Designing a minibinder for a group II intron maturase domain

The target is a bacterial group II intron maturase-specific domain-containing protein.

Target sequence: MTRIALDDASHRSPSRKSVQRLKGKIDGLLVSGNKDPWPEVRDQLNRLLRGWSSYFSYGTRLMAYRAVDNHVYDRVRHFLRRRCKVQGRGTRRFPADHVFGPAGVLRLRRVHLGPLPRAM

Starting binder sequence: SMEAFLERVLDRLMLAEAEEVAAEEGAEVDEEGAEQRAFSDEFMELSWDIVEILMRWHRQGKSDAYLTQVAQDMIRMSRKQRKAYVKRLKKEVQ

This is the structural model for those sequences.
Amino acid sequence: MTRIALDDASHRSPSRKSVQRLKGKIDGLLVSGNKDPWPEVRDQLNRLLRGWSSYFSYGTRLMAYRAVDNHVYDRVRHFLRRRCKVQGRGTRRFPADHVFGPAGVLRLRRVHLGPLPRAM
Amino acid sequence: SMEAFLERVLDRLMLAEAEEVAAEEGAEVDEEGAEQRAFSDEFMELSWDIVEILMRWHRQGKSDAYLTQVAQDMIRMSRKQRKAYVKRLKKEVQ
Repeated sequence: MTRIALDDASHRSPSRKSVQRLKGKIDGLLVSGNKDPWPEVRDQLNRLLRGWSSYFSYGTRLMAYRAVDNHVYDRVRHFLRRRCKVQGRGTRRFPADHVFGPAGVLRLRRVHLGPLPRAM
Repeated sequence: SMEAFLERVLDRLMLAEAEEVAAEEGAEVDEEGAEQRAFSDEFMELSWDIVEILMRWHRQGKSDAYLTQVAQDMIRMSRKQRKAYVKRLKKEVQ
């Protein structure tokens, strides 16, 4: 048992599996059957994102944060579009700047570029 | 820095993908418009592969000029060409 031939399956980073698990939690929160008011859904989503984001090293988090932000925008846009009965994909009504701005969803890319405290 | 370089590469890949999607829809897009869009899982995974390859080559001692040129080449590729190129590179790492 002297051969060392294993680690290539893991070179994609443990963060890829963690992102997939997080996507599942986001999807479960943002089901159309969730009738909670948006501020409550937003707050639950933001708590999930904050809790998740604290576990990764700075060296590999660029792609993890971008992948989560991308998924969060897609799922939140879909959730809000259904509630508001917007035709089409809802990109015009709920662009990313709306979701991460007025709708109040945390954008990991903009917040975690270093050990910078968030604005309260 | 390598982090700033990778962020620029990713931003340009996202712009290129947004331009291809917009062309399929008969529209145009700029960098700000690209930031307003969600990207497919396939694109995000391909982009993640690219970033990991560039990081690996950096750790292996490839020059900054080499990494810059390869990144520019990948950004200029079409979606189909980029996917095929990255698939080939992943086989060579084995």

All structures and effects on binding described here come from computation, not from experimental measurement.

The first design makes the edit Glu52Gln in the binder's second helix, where the glutamate forms a salt bridge with target Arg16. Predicted affinity falls, so the starting binder remains the parent, the best design so far and the one that receives the next edit. Gln52 only grazes target Arg16 and Thr60. Glutamine has nearly the shape of glutamate, which suggests that the negative charge is what counts here.

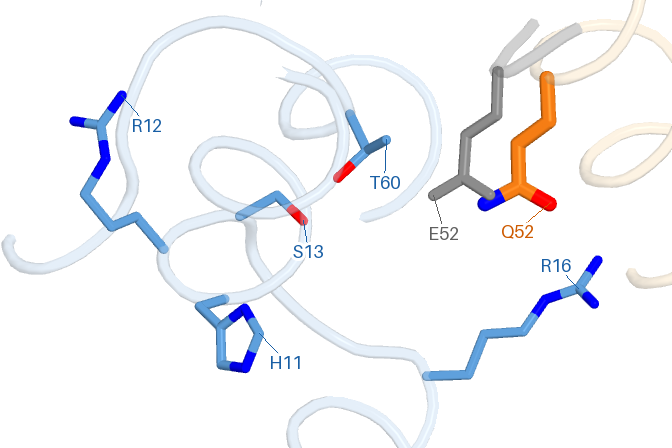
Glu52Gln near target Arg16 and Thr60, with the old side chain in gray, the new one in orange and target residues in blue. These views use one predicted model apiece and draw its polar contacts as dashes; the discussion ignores those that don't recur across predictions.

Glu32Asp shortens a binder loop residue that has no lasting contact with the target. The edit is predicted to improve binding, and this design becomes the parent. The binder repositions, and Asp32 lies against target Gly90, Thr91 and Arg92, hydrogen bonding to their backbone. A short carboxylate is well suited to accepting bonds from a loop's backbone amides, which may explain the gain.

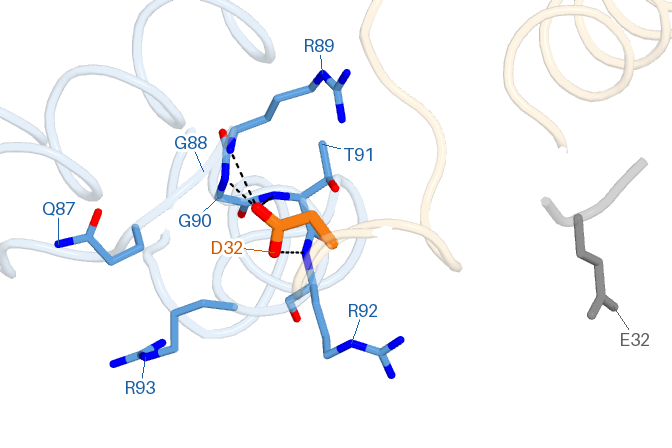
Glu32Asp beside target Gly90, Thr91 and Arg92, with the old binder overlaid on the new pose.

Ser47Leu replaces a serine in the second helix that just brushes target Met63. Predicted affinity is essentially unchanged, and the parent stays. Leu47 rests against Met63, but the binder moves and its Val51 loses contact with the same methionine. One hydrophobic contact may simply have replaced another.

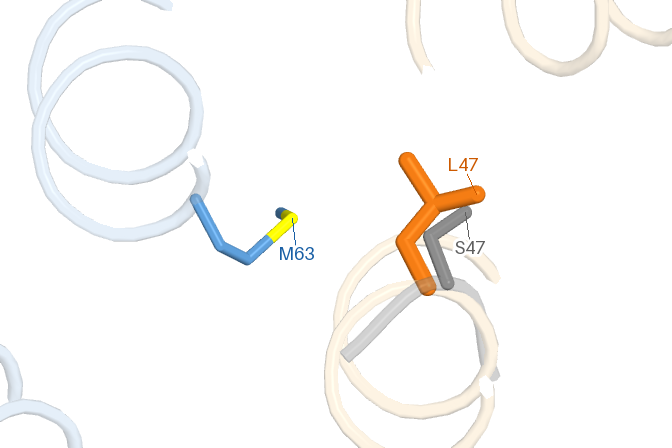
Ser47Leu next to target Met63, with the old binder overlaid on the new pose.

Trp48Leu alters the next residue along, a tryptophan that lies against target Ser15, Arg16, Val19, Met63, Ala64 and Ala67. Predicted affinity falls sharply, and the edit is dropped. The binder can no longer be placed reliably, so there are no new contacts to read. Leucine is hydrophobic too, but probably too small to span the surface that the indole ring covers.

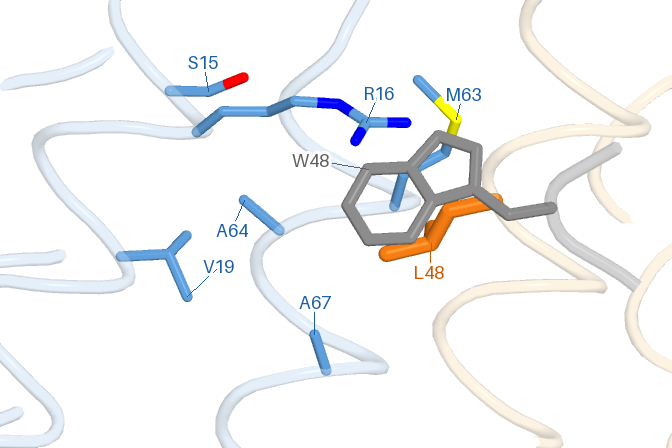
Trp48Leu among target Ser15, Arg16, Val19, Met63, Ala64 and Ala67.

The next design is Leu6Arg+Phe39Tyr+Ser47Leu. Leu6, in the first helix, lightly touches target Leu62, and Ser47 does the same with target Met63. Phe39, in the loop, rests on target Asn70 and makes a backbone hydrogen bond to it. Together the edits are predicted to improve binding, and all three enter the parent.

In a somewhat altered pose, Arg6 grazes target Gly59, Tyr39 keeps the bond to Asn70, and Leu47 sits against Met63. Ser47Leu alone made no difference, so the gain presumably needs at least one of the other edits, but the contacts do not reveal which.

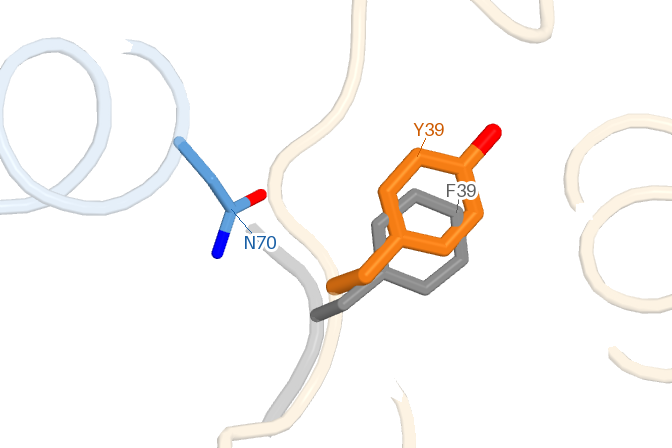
Phe39Tyr beside target Asn70.

Glu7Trp changes a first-helix glutamate that forms salt bridges with target Arg66 and Arg109, makes a backbone hydrogen bond to Arg66 and touches target Leu62. It is predicted to impair binding severely and is not kept. Trp7 contacts target Leu62, Arg109, Leu113 and Leu116, but the salt bridges and hydrogen bond are gone. Added hydrophobic contact apparently cannot repay the loss of an acid between two arginines.

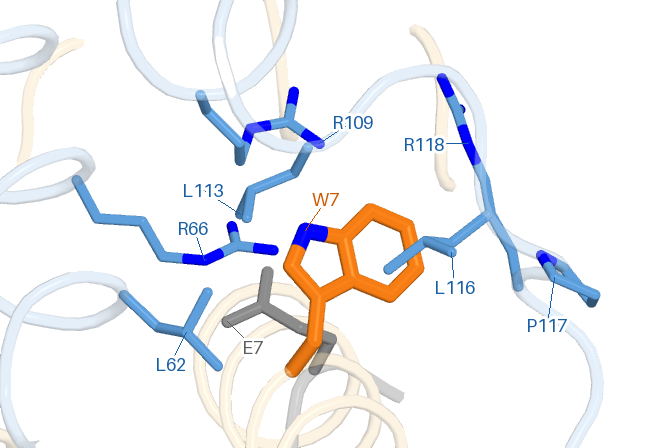
Glu7Trp with target Leu62, Arg66, Arg109, Leu113 and Leu116.

Gln36Met edits a loop glutamine that touches target Pro95, hydrogen bonds to target Ala96 and Asp97, and makes a backbone hydrogen bond to target Tyr73. Predicted affinity rises, making this the new parent. Met36 retains only the bond to Tyr73, while binder Arg37 now lies against target Arg89, despite their like charges, and binder Tyr39 settles onto target Asn70. Giving up the glutamine's polar contacts may let the loop sit better, though the contacts offer no clear explanation.

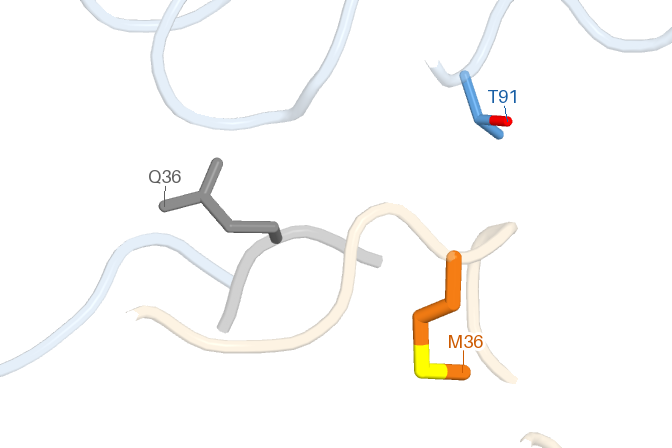
Gln36Met near target Thr91, with the old binder overlaid on the new pose.

Glu25Gln+Asp32Glu+Glu35Gln changes three binder acids. Glu25, in the first helix, forms a salt bridge with target Arg89. In the loop, Asp32 has no persistent contact in the current parent, and Glu35 makes a backbone hydrogen bond to target Thr91. The combination causes a large fall in predicted affinity and is discarded.

Gln25 has no stable partner, Gln35 only skims target Leu116, and Glu32 pairs with target Arg107 but comes close to the like-charged Asp97. The binder also shifts, and its Glu7 loses its bonds to target Arg66. Removing negative charge near an arginine-rich surface could be costly, but no single edit can be blamed.

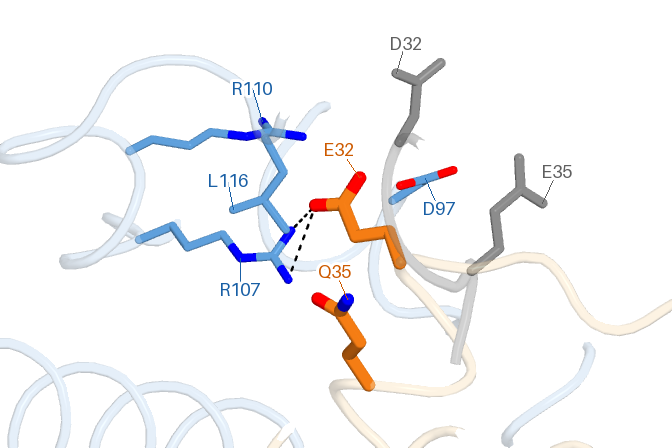
Asp32Glu and Glu35Gln with target Asp97, Arg107, Arg110 and Leu116, the old binder overlaid on the new pose.

Met14Lys replaces a first-helix methionine that leans on target Arg66. The edit is predicted to impair binding greatly, leaving no dependable model of the complex, and the parent stands. Lysine likely brings a repelling positive charge to an arginine that binder Glu7 and Asp11 otherwise pair with.

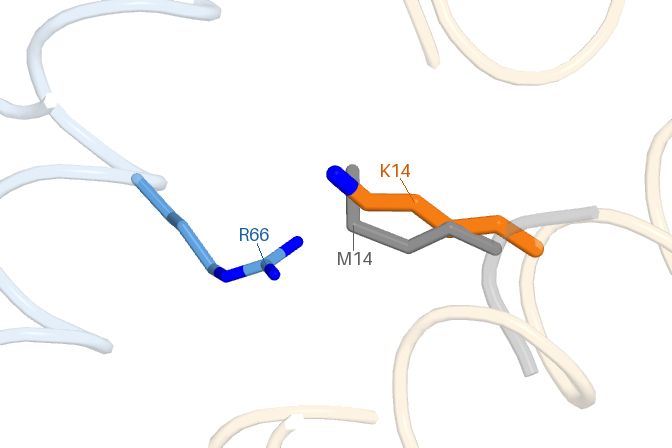
Met14Lys beside target Arg66.

Glu25Asp shortens the binder acid that bridges to target Arg89. Predicted affinity holds about level, and the parent keeps its glutamate. Asp25 makes no regular contact with the target, so this salt bridge seems to contribute little, at least while the negative charge remains.

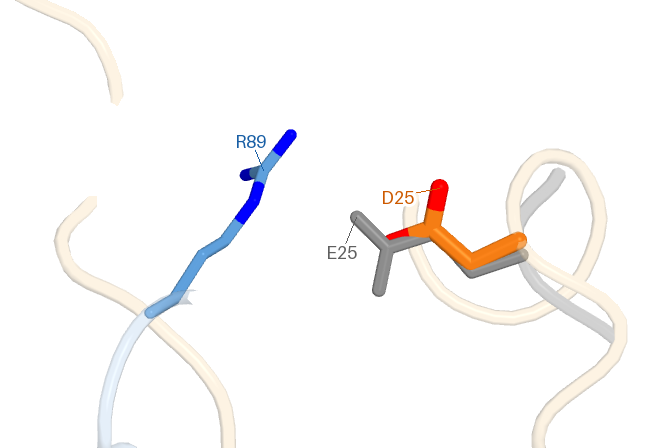
Glu25Asp near target Arg89.

Glu7Ala+Glu45Asp+Trp48Tyr involves both binder helices. Glu7 pairs with target Arg66 and Arg109, Glu45 pairs with target Arg16, and Trp48 now covers target Arg16, Val19, Thr60, Met63 and Ala64. Predicted affinity falls steeply, and none of the edits is kept. No trustworthy binding arrangement emerges. The result fits the earlier losses at positions 7 and 48, but it cannot show whether aspartate at 45 or tyrosine at 48 would be tolerated alone.

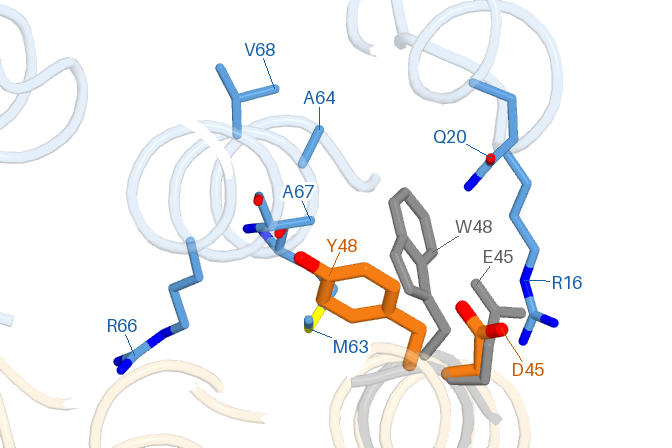
Trp48Tyr and Glu45Asp near target Arg16, Met63, Ala64 and Ala67, with the variant overlaid on the earlier design's pose.

Val29Ala trims a loop valine that makes no consistent contact with the target. Predicted binding scarcely changes, and the parent is retained. Ala29 likewise finds no partner, so the size of this side chain probably matters little to the interface.

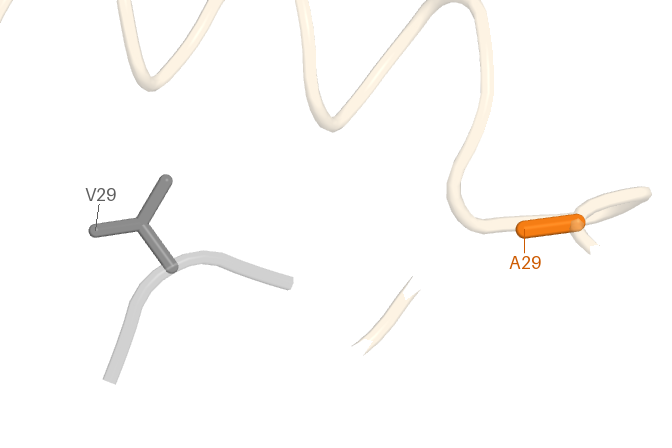
Val29Ala, with the old binder overlaid on the new pose and no target residue close enough to be drawn.

Val51Trp enlarges a second-helix residue that sits against target Met63. This design is predicted to impair binding strongly and is set aside. Trp51 still touches Met63, but the binder is displaced, separating its Trp48 from target Thr60, its Met55 from target Gly59 and its Arg37 from target Arg89. The bulky ring probably props the helix out of its earlier fit.

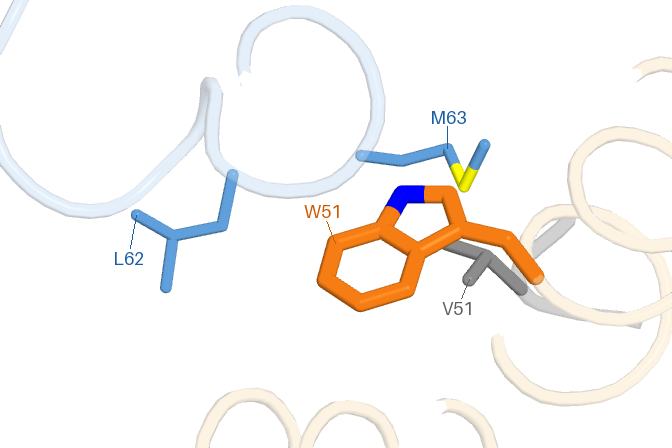
Val51Trp next to target Leu62 and Met63.

Trp48Asn puts a small polar residue in place of the tryptophan that spans target Arg16, Val19, Thr60, Met63 and Ala64. Predicted affinity falls a long way, and the parent keeps Trp48. The position of the binder becomes uncertain, as it did with leucine. Since a smaller side chain fares poorly whether it is polar or hydrophobic, the site appears to need the broad, flat ring.

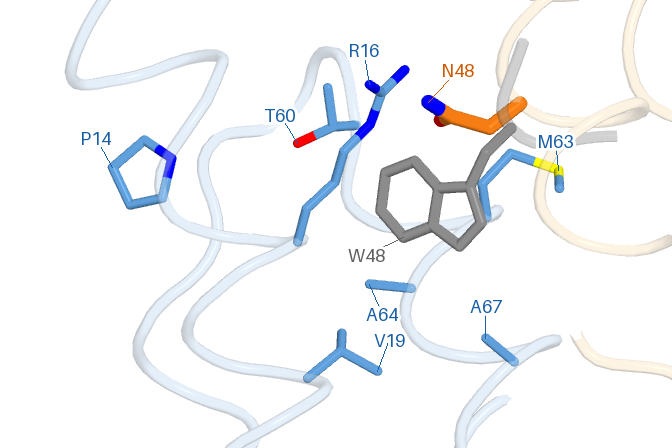
Trp48Asn among target Arg16, Val19, Thr60, Met63, Ala64 and Ala67.

Glu3Asn+Glu35Asn+Met44Gln introduces three amides. Binder Glu3 touches target Leu62, Glu35 has its backbone hydrogen bond to target Thr91, and Met44, in the second helix, lies along target Arg66, Ala67 and Asn70. The set is predicted to impair binding heavily and is not carried forward. With no credible complex to inspect, the cause is open. The loss of two negative charges and the added polarity at position 44 are both plausible.

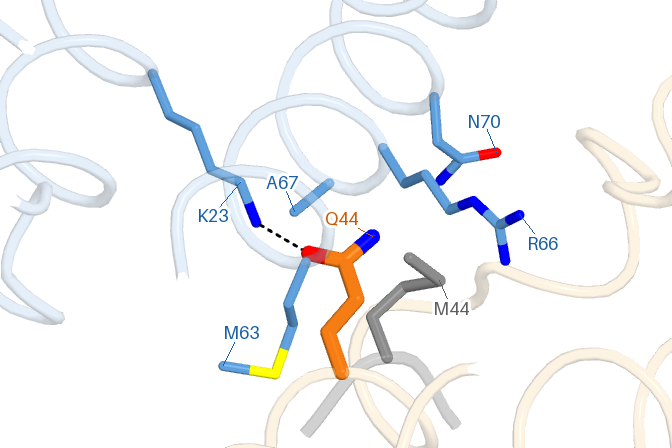
Met44Gln among target Lys23, Met63, Arg66, Ala67 and Asn70.

Glu31Asp shortens a loop glutamate that has no settled partner on the target. Predicted affinity stays much the same, and so does the parent. Asp31 does gain a salt bridge with target Arg92. An ion pair between flexible loops may be worth little, because water competes for both charges.

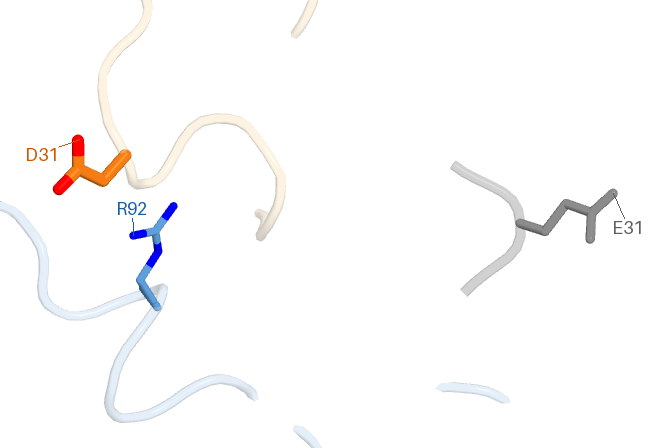
Glu31Asp beside target Arg92, with the old binder overlaid on the new pose.

Gly33Pro+Ala38Leu+Phe39's successor is not involved in any earlier edit at 33 or 38; written against the parent, the design is Gly33Pro+Ala38Leu+Tyr39Gln. In the binder loop, Gly33 has no lasting target contact, Ala38 nestles against target Tyr73 and Asp74, and Tyr39 touches and hydrogen bonds to target Asn70. Predicted affinity falls drastically, and the edits are dropped. The complex cannot be modelled with any certainty. Proline may restrict the loop, leucine may crowd the alanine's site, and glutamine lacks the aromatic ring, but these effects cannot be separated.

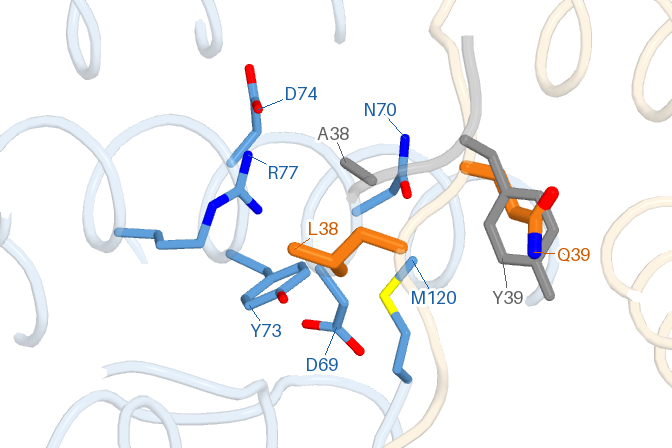
Ala38Leu and Tyr39Gln near target Asn70, Tyr73, Asp74 and Arg77, with the variant overlaid on the earlier design's pose.

The best design overall is Leu6Arg+Glu32Asp+Gln36Met+Phe39Tyr+Ser47Leu. Its interface is modelled with confidence, and its predicted affinity is far above that of the starting binder.

Final binder sequence: SMEAFRERVLDRLMLAEAEEVAAEEGAEVDEDGAEMRAYSDEFMELLWDIVEILMRWHRQGKSDAYLTQVAQDMIRMSRKQRKAYVKRLKKEVQ

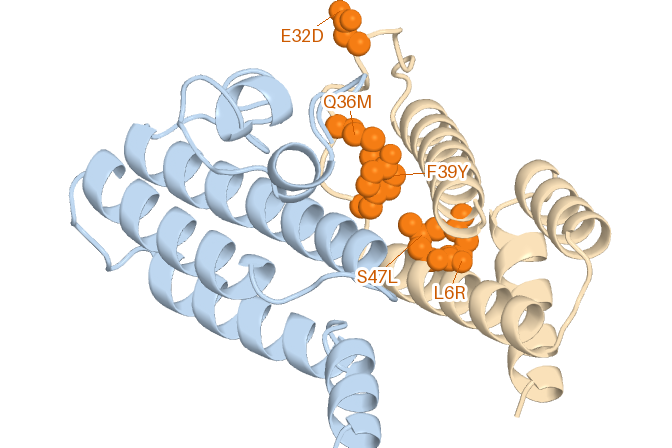
The final complex, with the target in pale blue, the binder in pale orange and the side chains that differ from the start as orange spheres.

Against this target, the predictions favor a hydrophobic core flanked by acids. Binder Trp48 anchors the core across target Arg16, Val19, Thr60, Met63 and Ala64, and a compact valine suits position 51 beside Met63. Binder Leu10, Met44, Leu47 and Met55 complete the modelled nonpolar surface. Around it, binder Glu7 and Asp11 pair with target Arg66, Glu7 also reaches target Arg109, and Glu45, Asp49 and Glu52 meet target Arg16. Of these acids, Glu7 and Glu52 have direct support from single edits.

In the binder loop, the predictions favor aspartate at 32 and methionine at 36, though the final contacts explain neither well, while Ala38 and Tyr39 lie along the target helix bearing Asn70, Tyr73 and Asp74. They argue against shrinking Trp48, adding bulk at 51, removing the charge at 7 or 52, and placing a lysine at 14 next to target Arg66. Salt bridges from binder positions 25 and 31 to the target loop make little predicted difference.